# Side-chain replacements in a minibinder for Lol p 3

The target is the pollen allergen Lol p 3 from *Lolium perenne*.

Target sequence: TKVDLTVEKGSDAKTLVLNIKYTRPGDTLAEVELRQHGSEEWEPMTKKGNLWEVKSAKPLTGPMNFRFLSKGGMKNVFDEVIPTAFTVGKTYTPEYN

Starting binder sequence: DAIIFQTRNYTIRITWAVRRDGDVSDYRFNIVVIPRDGGPPVARVTLHYRARNISDRALLDLLYEIARRLVQ

A model of the two together, with the target as the first chain:
Amino acid sequence: TKVDLTVEKGSDAKTLVLNIKYTRPGDTLAEVELRQHGSEEWEPMTKKGNLWEVKSAKPLTGPMNFRFLSKGGMKNVFDEVIPTAFTVGKTYTPEYN
Amino acid sequence: DAIIFQTRNYTIRITWAVRRDGDVSDYRFNIVVIPRDGGPPVARVTLHYRARNISDRALLDLLYEIARRLVQ
Repeated sequence: TKVDLTVEKGSDAKTLVLNIKYTRPGDTLAEVELRQHGSEEWEPMTKKGNLWEVKSAKPLTGPMNFRFLSKGGMKNVFDEVIPTAFTVGKTYTPEYN
Repeated sequence: DAIIFQTRNYTIRITWAVRRDGDVSDYRFNIVVIPRDGGPPVARVTLHYRARNISDRALLDLLYEIARRLVQ
């Protein structure tokens, strides 16, 4: 399974807006969660249209880890995908296979 | 029932079977740690875990922590 996470406009220190390309035929993402560096908690992202968002009261700390659940039941965790100093418009690809 | 963790140096594949008796769940986890470069597995671990009223989310959180500890 391959994913590409593109940081979209509207993202800033406290907000992450992602366009996520999920490459698995016949399947789509059901849930997306992130875990900030130093955090013990997975935070759900909200799907808005075809984008995924999270807003935090405090600046987000990277490198950020991501956990995906697909509608087909696939579960994947990718560590250290997006740094604190992310670039709006940049695509982050956690290809570790 | 499986989850795949992909980290900088390793892929960790955890599969499990569960037996449920009321609100108690008995899990048997099979964990395989594989180098990122595709070499042979460097660890194979079987763990038994019994829990009352564990949610799916709490289970996944536990499995993440186990995976982190295995590759420290």

All structures and binding effects here are computed rather than measured, so they may be mistaken.

## 1. What does I3L do in the binder's first strand?

I3L is predicted to leave binding about the same, so the starting design remains the baseline, the best design so far. The binder's I3 rests against target K75 and V77, while leucine keeps K75 and trades V77 for N76. Binder F5 and Q6 also pick up contacts with target D79 and Y96, respectively, without a clear benefit.

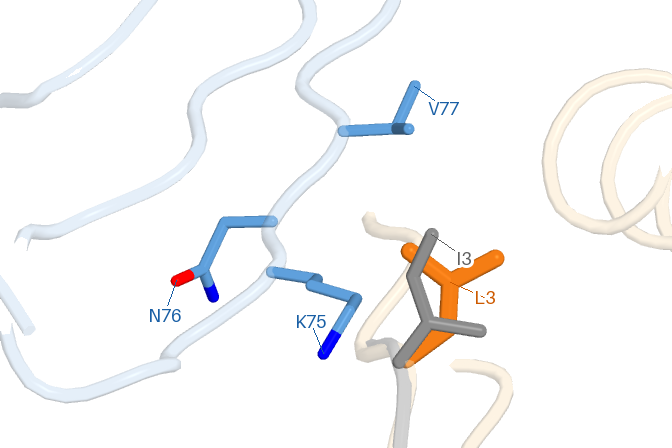
I3L, with the old side chain in gray, the new one in orange, and target K75, N76 and V77 in blue. Only one of the repeated predictions is pictured each time, with dashes for its possible hydrogen bonds; some don't hold up in repeat predictions, and the text doesn't count them.

## 2. How does Y64V in the binder's helix fare?

Y64V is predicted to bind far worse and is dropped. The tyrosine lies against target R35, W42, V77 and D79 and hydrogen-bonds to N65 and D79. The variant cannot be placed reliably on the target, so its contacts are unknown. Valine probably fails to stand in because it has neither the broad ring nor the hydroxyl.

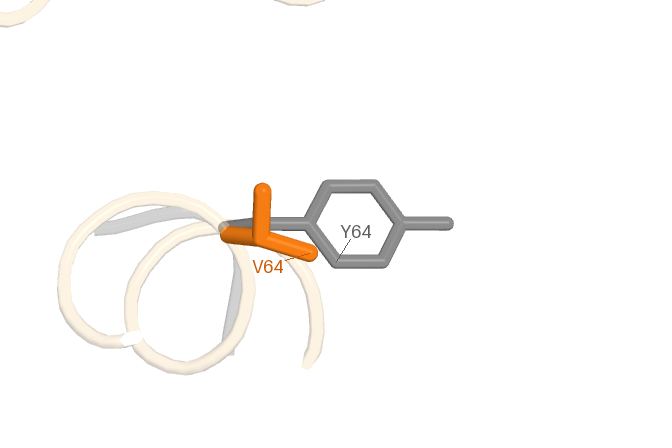
Y64V, with the old binder laid onto the new pose.

## 3. What happens with R36L in a binder loop?

R36L is predicted to improve binding and becomes the baseline. Arginine touches target Y96, whereas leucine touches both Y96 and N97, at the end of the target chain. A compact, uncharged side chain may settle more easily here than a long, charged one.

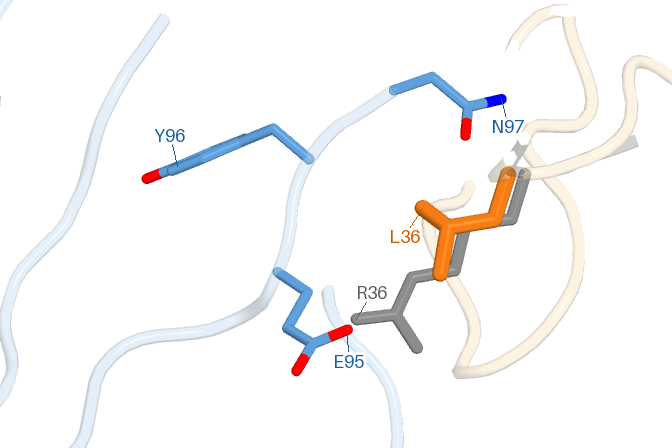
R36L beside target E95, Y96 and N97.

## 4. Does F5I make a difference?

The F5I variant is predicted to bind better, and the replacement joins R36L in the baseline. Both side chains sit against target V77, so the contacts alone do not explain the gain. Isoleucine branches close to the backbone and generally favors strands, which may steady this part of the binder.

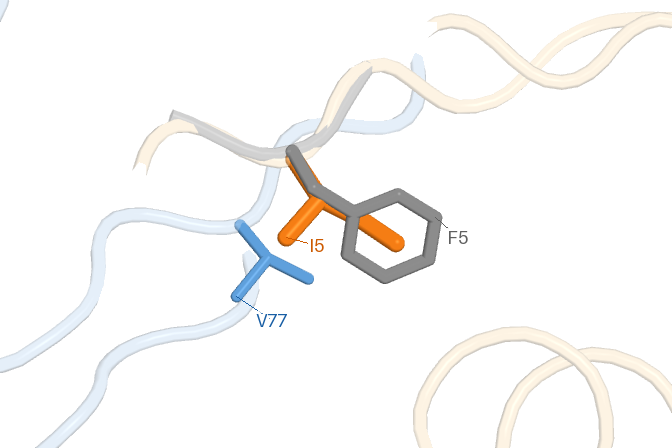
F5I next to target V77.

## 5. What comes of shortening a strand side chain with Q6N?

Predicted binding is essentially unchanged by Q6N, and glutamine stays. Either residue forms backbone hydrogen bonds with target V77 and D79 and leans on F78 and Y96. Asparagine adds a side-chain hydrogen bond to the V77 backbone, and binder R8 reaches target E80 and Y96, but these additions bring no evident advantage.

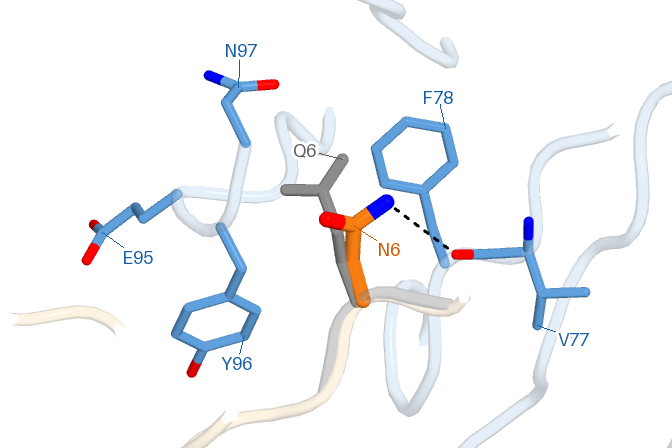
Q6N among target V77, F78, E95, Y96 and N97.

## 6. How does trimming the loop residue with L36A turn out?

L36A is predicted to bind about as well as the baseline, which keeps leucine. In the current model, L36 only grazes target E95, Y96 and N97, while alanine makes a backbone hydrogen bond to N97. This suggests that the earlier gain owes more to removing arginine than to any special fit of leucine.

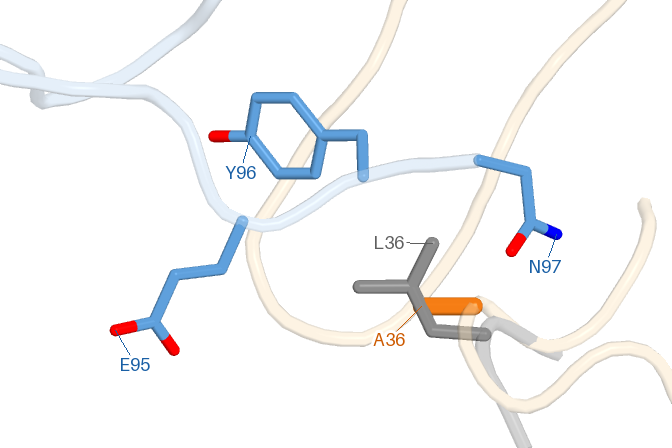
L36A near target E95, Y96 and N97.

## 7. What is the effect of I3W?

I3W is predicted to impair binding severely, so isoleucine is retained. In the baseline it lies against target K75, but with tryptophan the model finds no dependable arrangement of the complex. The bulky double ring may disturb the neighboring backbone pairing between binder I4 and the target strand.

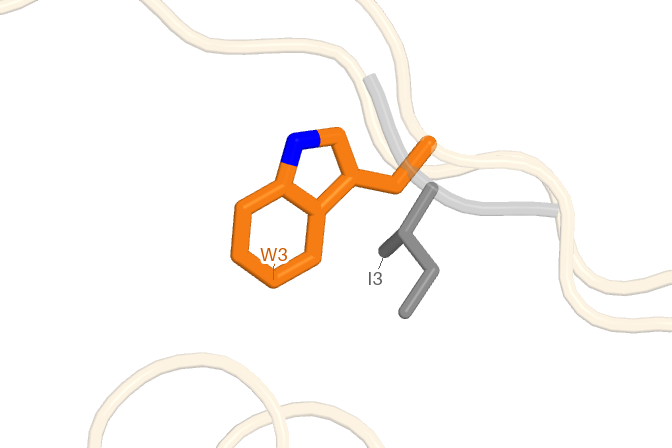
I3W, with the old binder superimposed on the new pose.

## 8. What does an aromatic ring do in Q6Y?

Q6Y makes little difference to predicted binding and is not kept. Tyrosine reproduces glutamine's backbone hydrogen bonds to target V77 and D79, along with its contacts to F78 and Y96. Strand pairing uses main-chain atoms, which may be why such different side chains serve equally well.

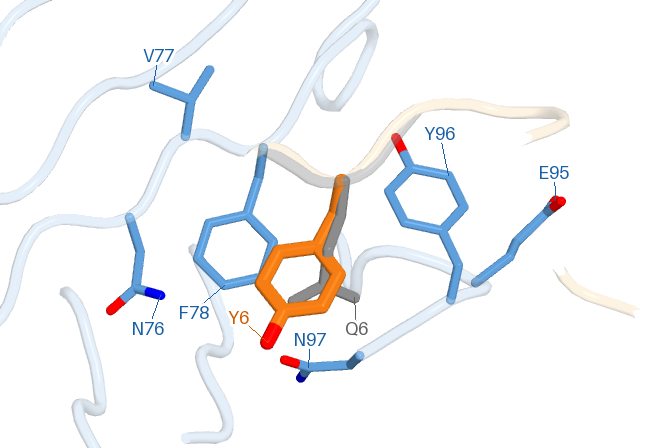
Q6Y with nearby target residues including V77, F78 and Y96.

## 9. Does adding a negative charge with A2E matter?

With A2E, the design is predicted to bind much as before, and alanine remains. Glutamate could in principle pair with target K75, but like alanine it scarcely reaches that lysine. New contacts from binder Q6 to target Y96 and from binder R8 to target E80 do not shift the outcome.

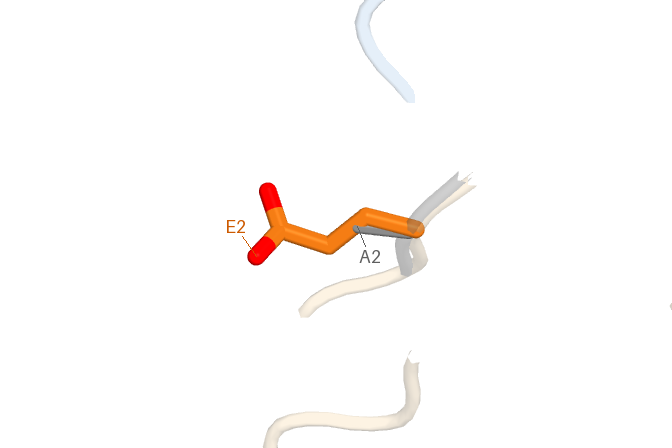
A2E in the binder's first strand.

## 10. What follows from N9G in a binder loop?

N9G is predicted to improve binding slightly and is carried forward with F5I/R36L. Neither residue makes a lasting contact with the target, although nearby binder T7 gains a hydrogen bond to target D79. Glycine allows backbone angles that other residues find difficult, so it may ease the loop and help the adjoining strand settle.

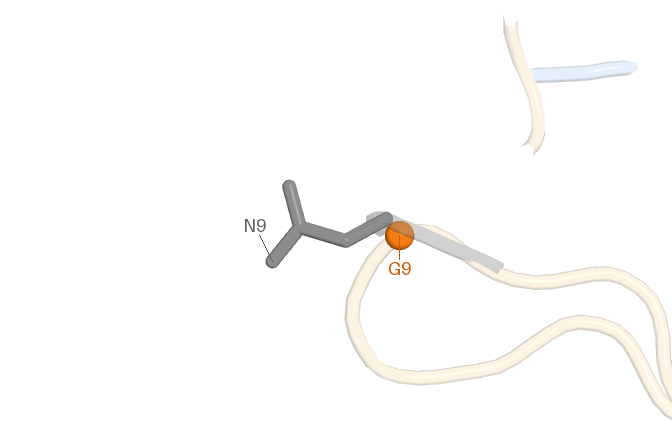
N9G in a loop of the binder.

## 11. How does Q6N behave on this baseline?

Q6N again leaves predicted binding about level and is set aside. Asparagine preserves the pairing with target V77 and D79 and the contacts with F78 and Y96. It lacks glutamine's hydrogen bond to the Y96 backbone, while the backbone of binder R8 gains one to Y96, perhaps offsetting the loss.

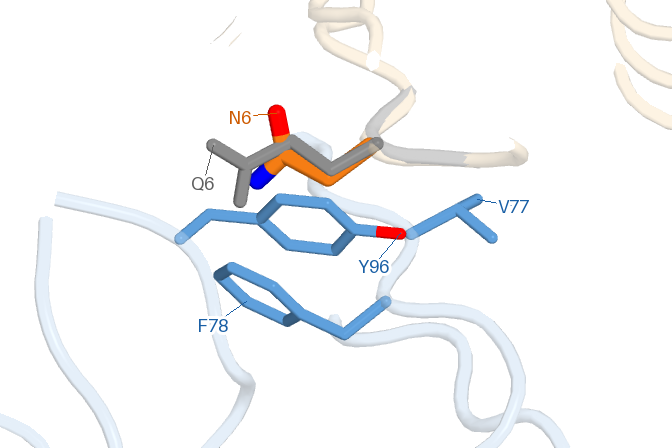
Q6N beside target V77, F78 and Y96.

## 12. What does L60W do on the helix?

L60W is predicted to bind about the same, so the baseline keeps leucine. Leucine touches target K75, whereas tryptophan spreads across R67, L69, K75 and V77. Elsewhere, a hydrogen bond from binder Q6 moves from the target's Y96 backbone to that of E95, and binder D37 and G38 gain backbone hydrogen bonds to Y96. There seems to be room for a large ring, but covering more surface earns no predicted advantage.

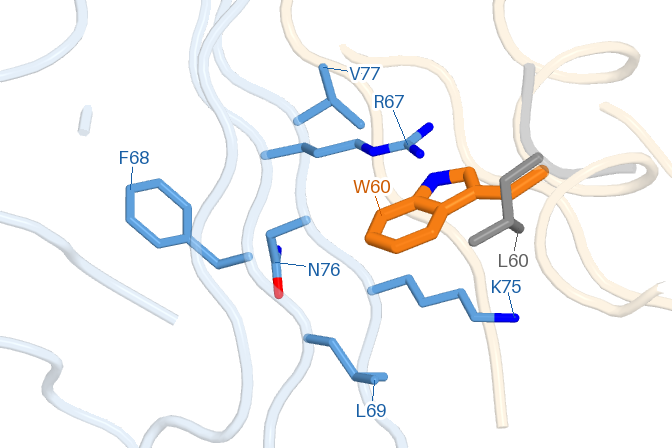
L60W with target residues including R67, L69, K75 and V77.

## 13. How does the more polar I4T compare?

The prediction for I4T shows no appreciable change in binding, and isoleucine stays. Both residues hydrogen-bond to target K75 and V77, backbone to backbone. Threonine shares isoleucine's branching and its liking for strands, which is probably enough to maintain that pairing.

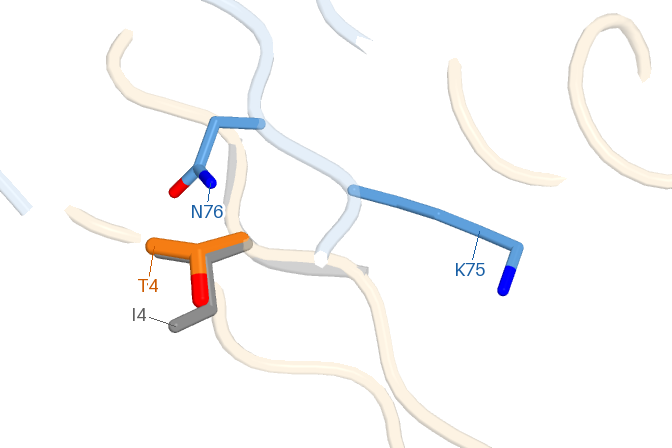
I4T alongside target K75 and N76.

## 14. What does I3L do in combination with F5I/N9G/R36L?

I3L is once more predicted to be neutral for binding and is not adopted. Leucine rests on target K75 just as isoleucine does. Binder D1 gains a salt bridge to K75, and binder L36 and D37 gain backbone hydrogen bonds to target N97, while binder Q6 loses its bond to the target's Y96 backbone. These shifts appear to add up to little.

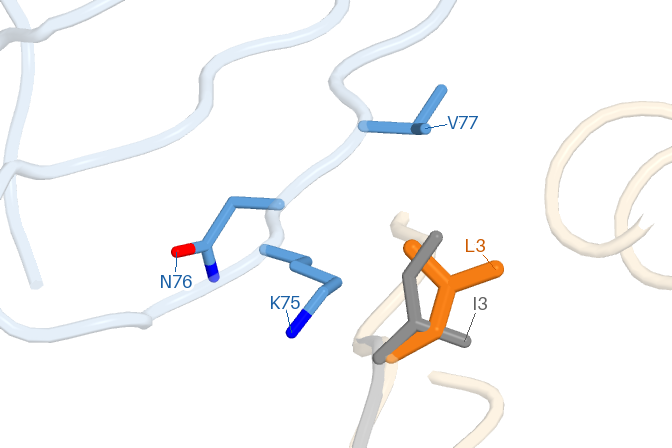
I3L near target K75, N76 and V77.

## 15. What about I3F at the same position?

I3F is predicted to bind on a par with the baseline, which retains isoleucine. Phenylalanine keeps the contact with target K75 and adds V77. On the helix, binder R57 gains a salt bridge to target E31 but loses its hydrogen bond to the W42 backbone, and binder L60 reaches target L69. Since this ring is tolerated, tryptophan's problem is more likely size or shape than aromatic character.

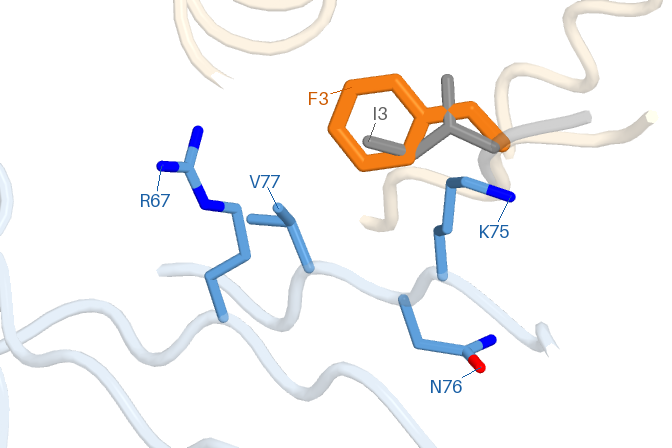
I3F with target R67, K75, N76 and V77.

## 16. How does the branched side chain of Q6I perform?

Predicted binding holds roughly steady with Q6I, so glutamine is kept. Isoleucine maintains the backbone pairing with target V77 and D79 and still lies against F78 and Y96, though the hydrogen bond to the Y96 backbone disappears. Binder T11 and P35 gain hydrogen bonds to target N97, while binder E65 comes near the similarly charged target E40. As with asparagine and tyrosine, the shared pairing and packing seem to be what counts.

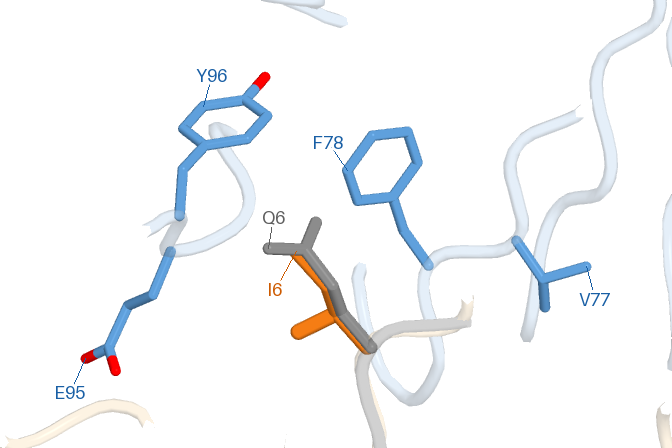
Q6I among target V77, F78, E95 and Y96.

## What does Lol p 3 want from a binder?

The best design in the series carries F5I/N9G/R36L. It is predicted to bind far better than the start, and its interface is modelled with confidence.

Final binder sequence: DAIIIQTRGYTIRITWAVRRDGDVSDYRFNIVVIPLDGGPPVARVTLHYRARNISDRALLDLLYEIARRLVQ

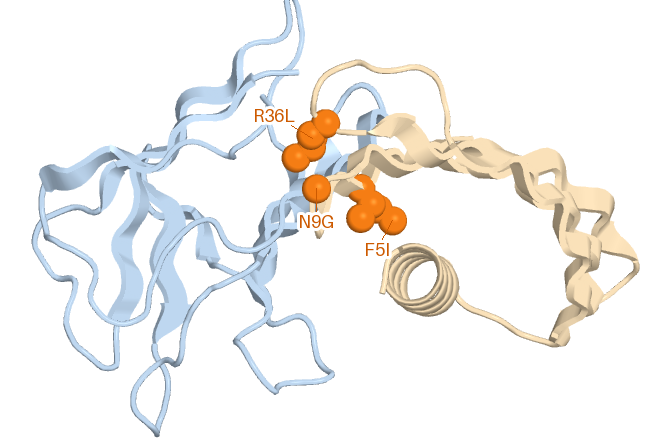
The final complex, with the target in pale blue, the binder in pale orange and the F5I/N9G/R36L replacements as orange spheres.

The predictions favor a binder strand whose positions 4 and 6 pair with the backbone of target K75, V77 and D79. Side-chain identity matters little among those tried: isoleucine or threonine serves at 4, and glutamine, asparagine, tyrosine or isoleucine at 6. Position 5, against target V77, prefers isoleucine to phenylalanine. Position 3, against target K75, accepts the hydrophobic isoleucine, leucine or phenylalanine.

On the binder helix, the models favor tyrosine at 64, where it combines broad packing with hydrogen bonds to target N65 and D79. Position 60 takes leucine or tryptophan. Binder R57, D61 and E65 form salt bridges with target E33, R67 and R35, respectively, though no variant tests their importance.

In the binder loops, the predictions favor a small or medium nonpolar residue at 36 and, slightly, glycine at 9. They argue against arginine at 36 and, much more strongly, against tryptophan at 3 or valine at 64.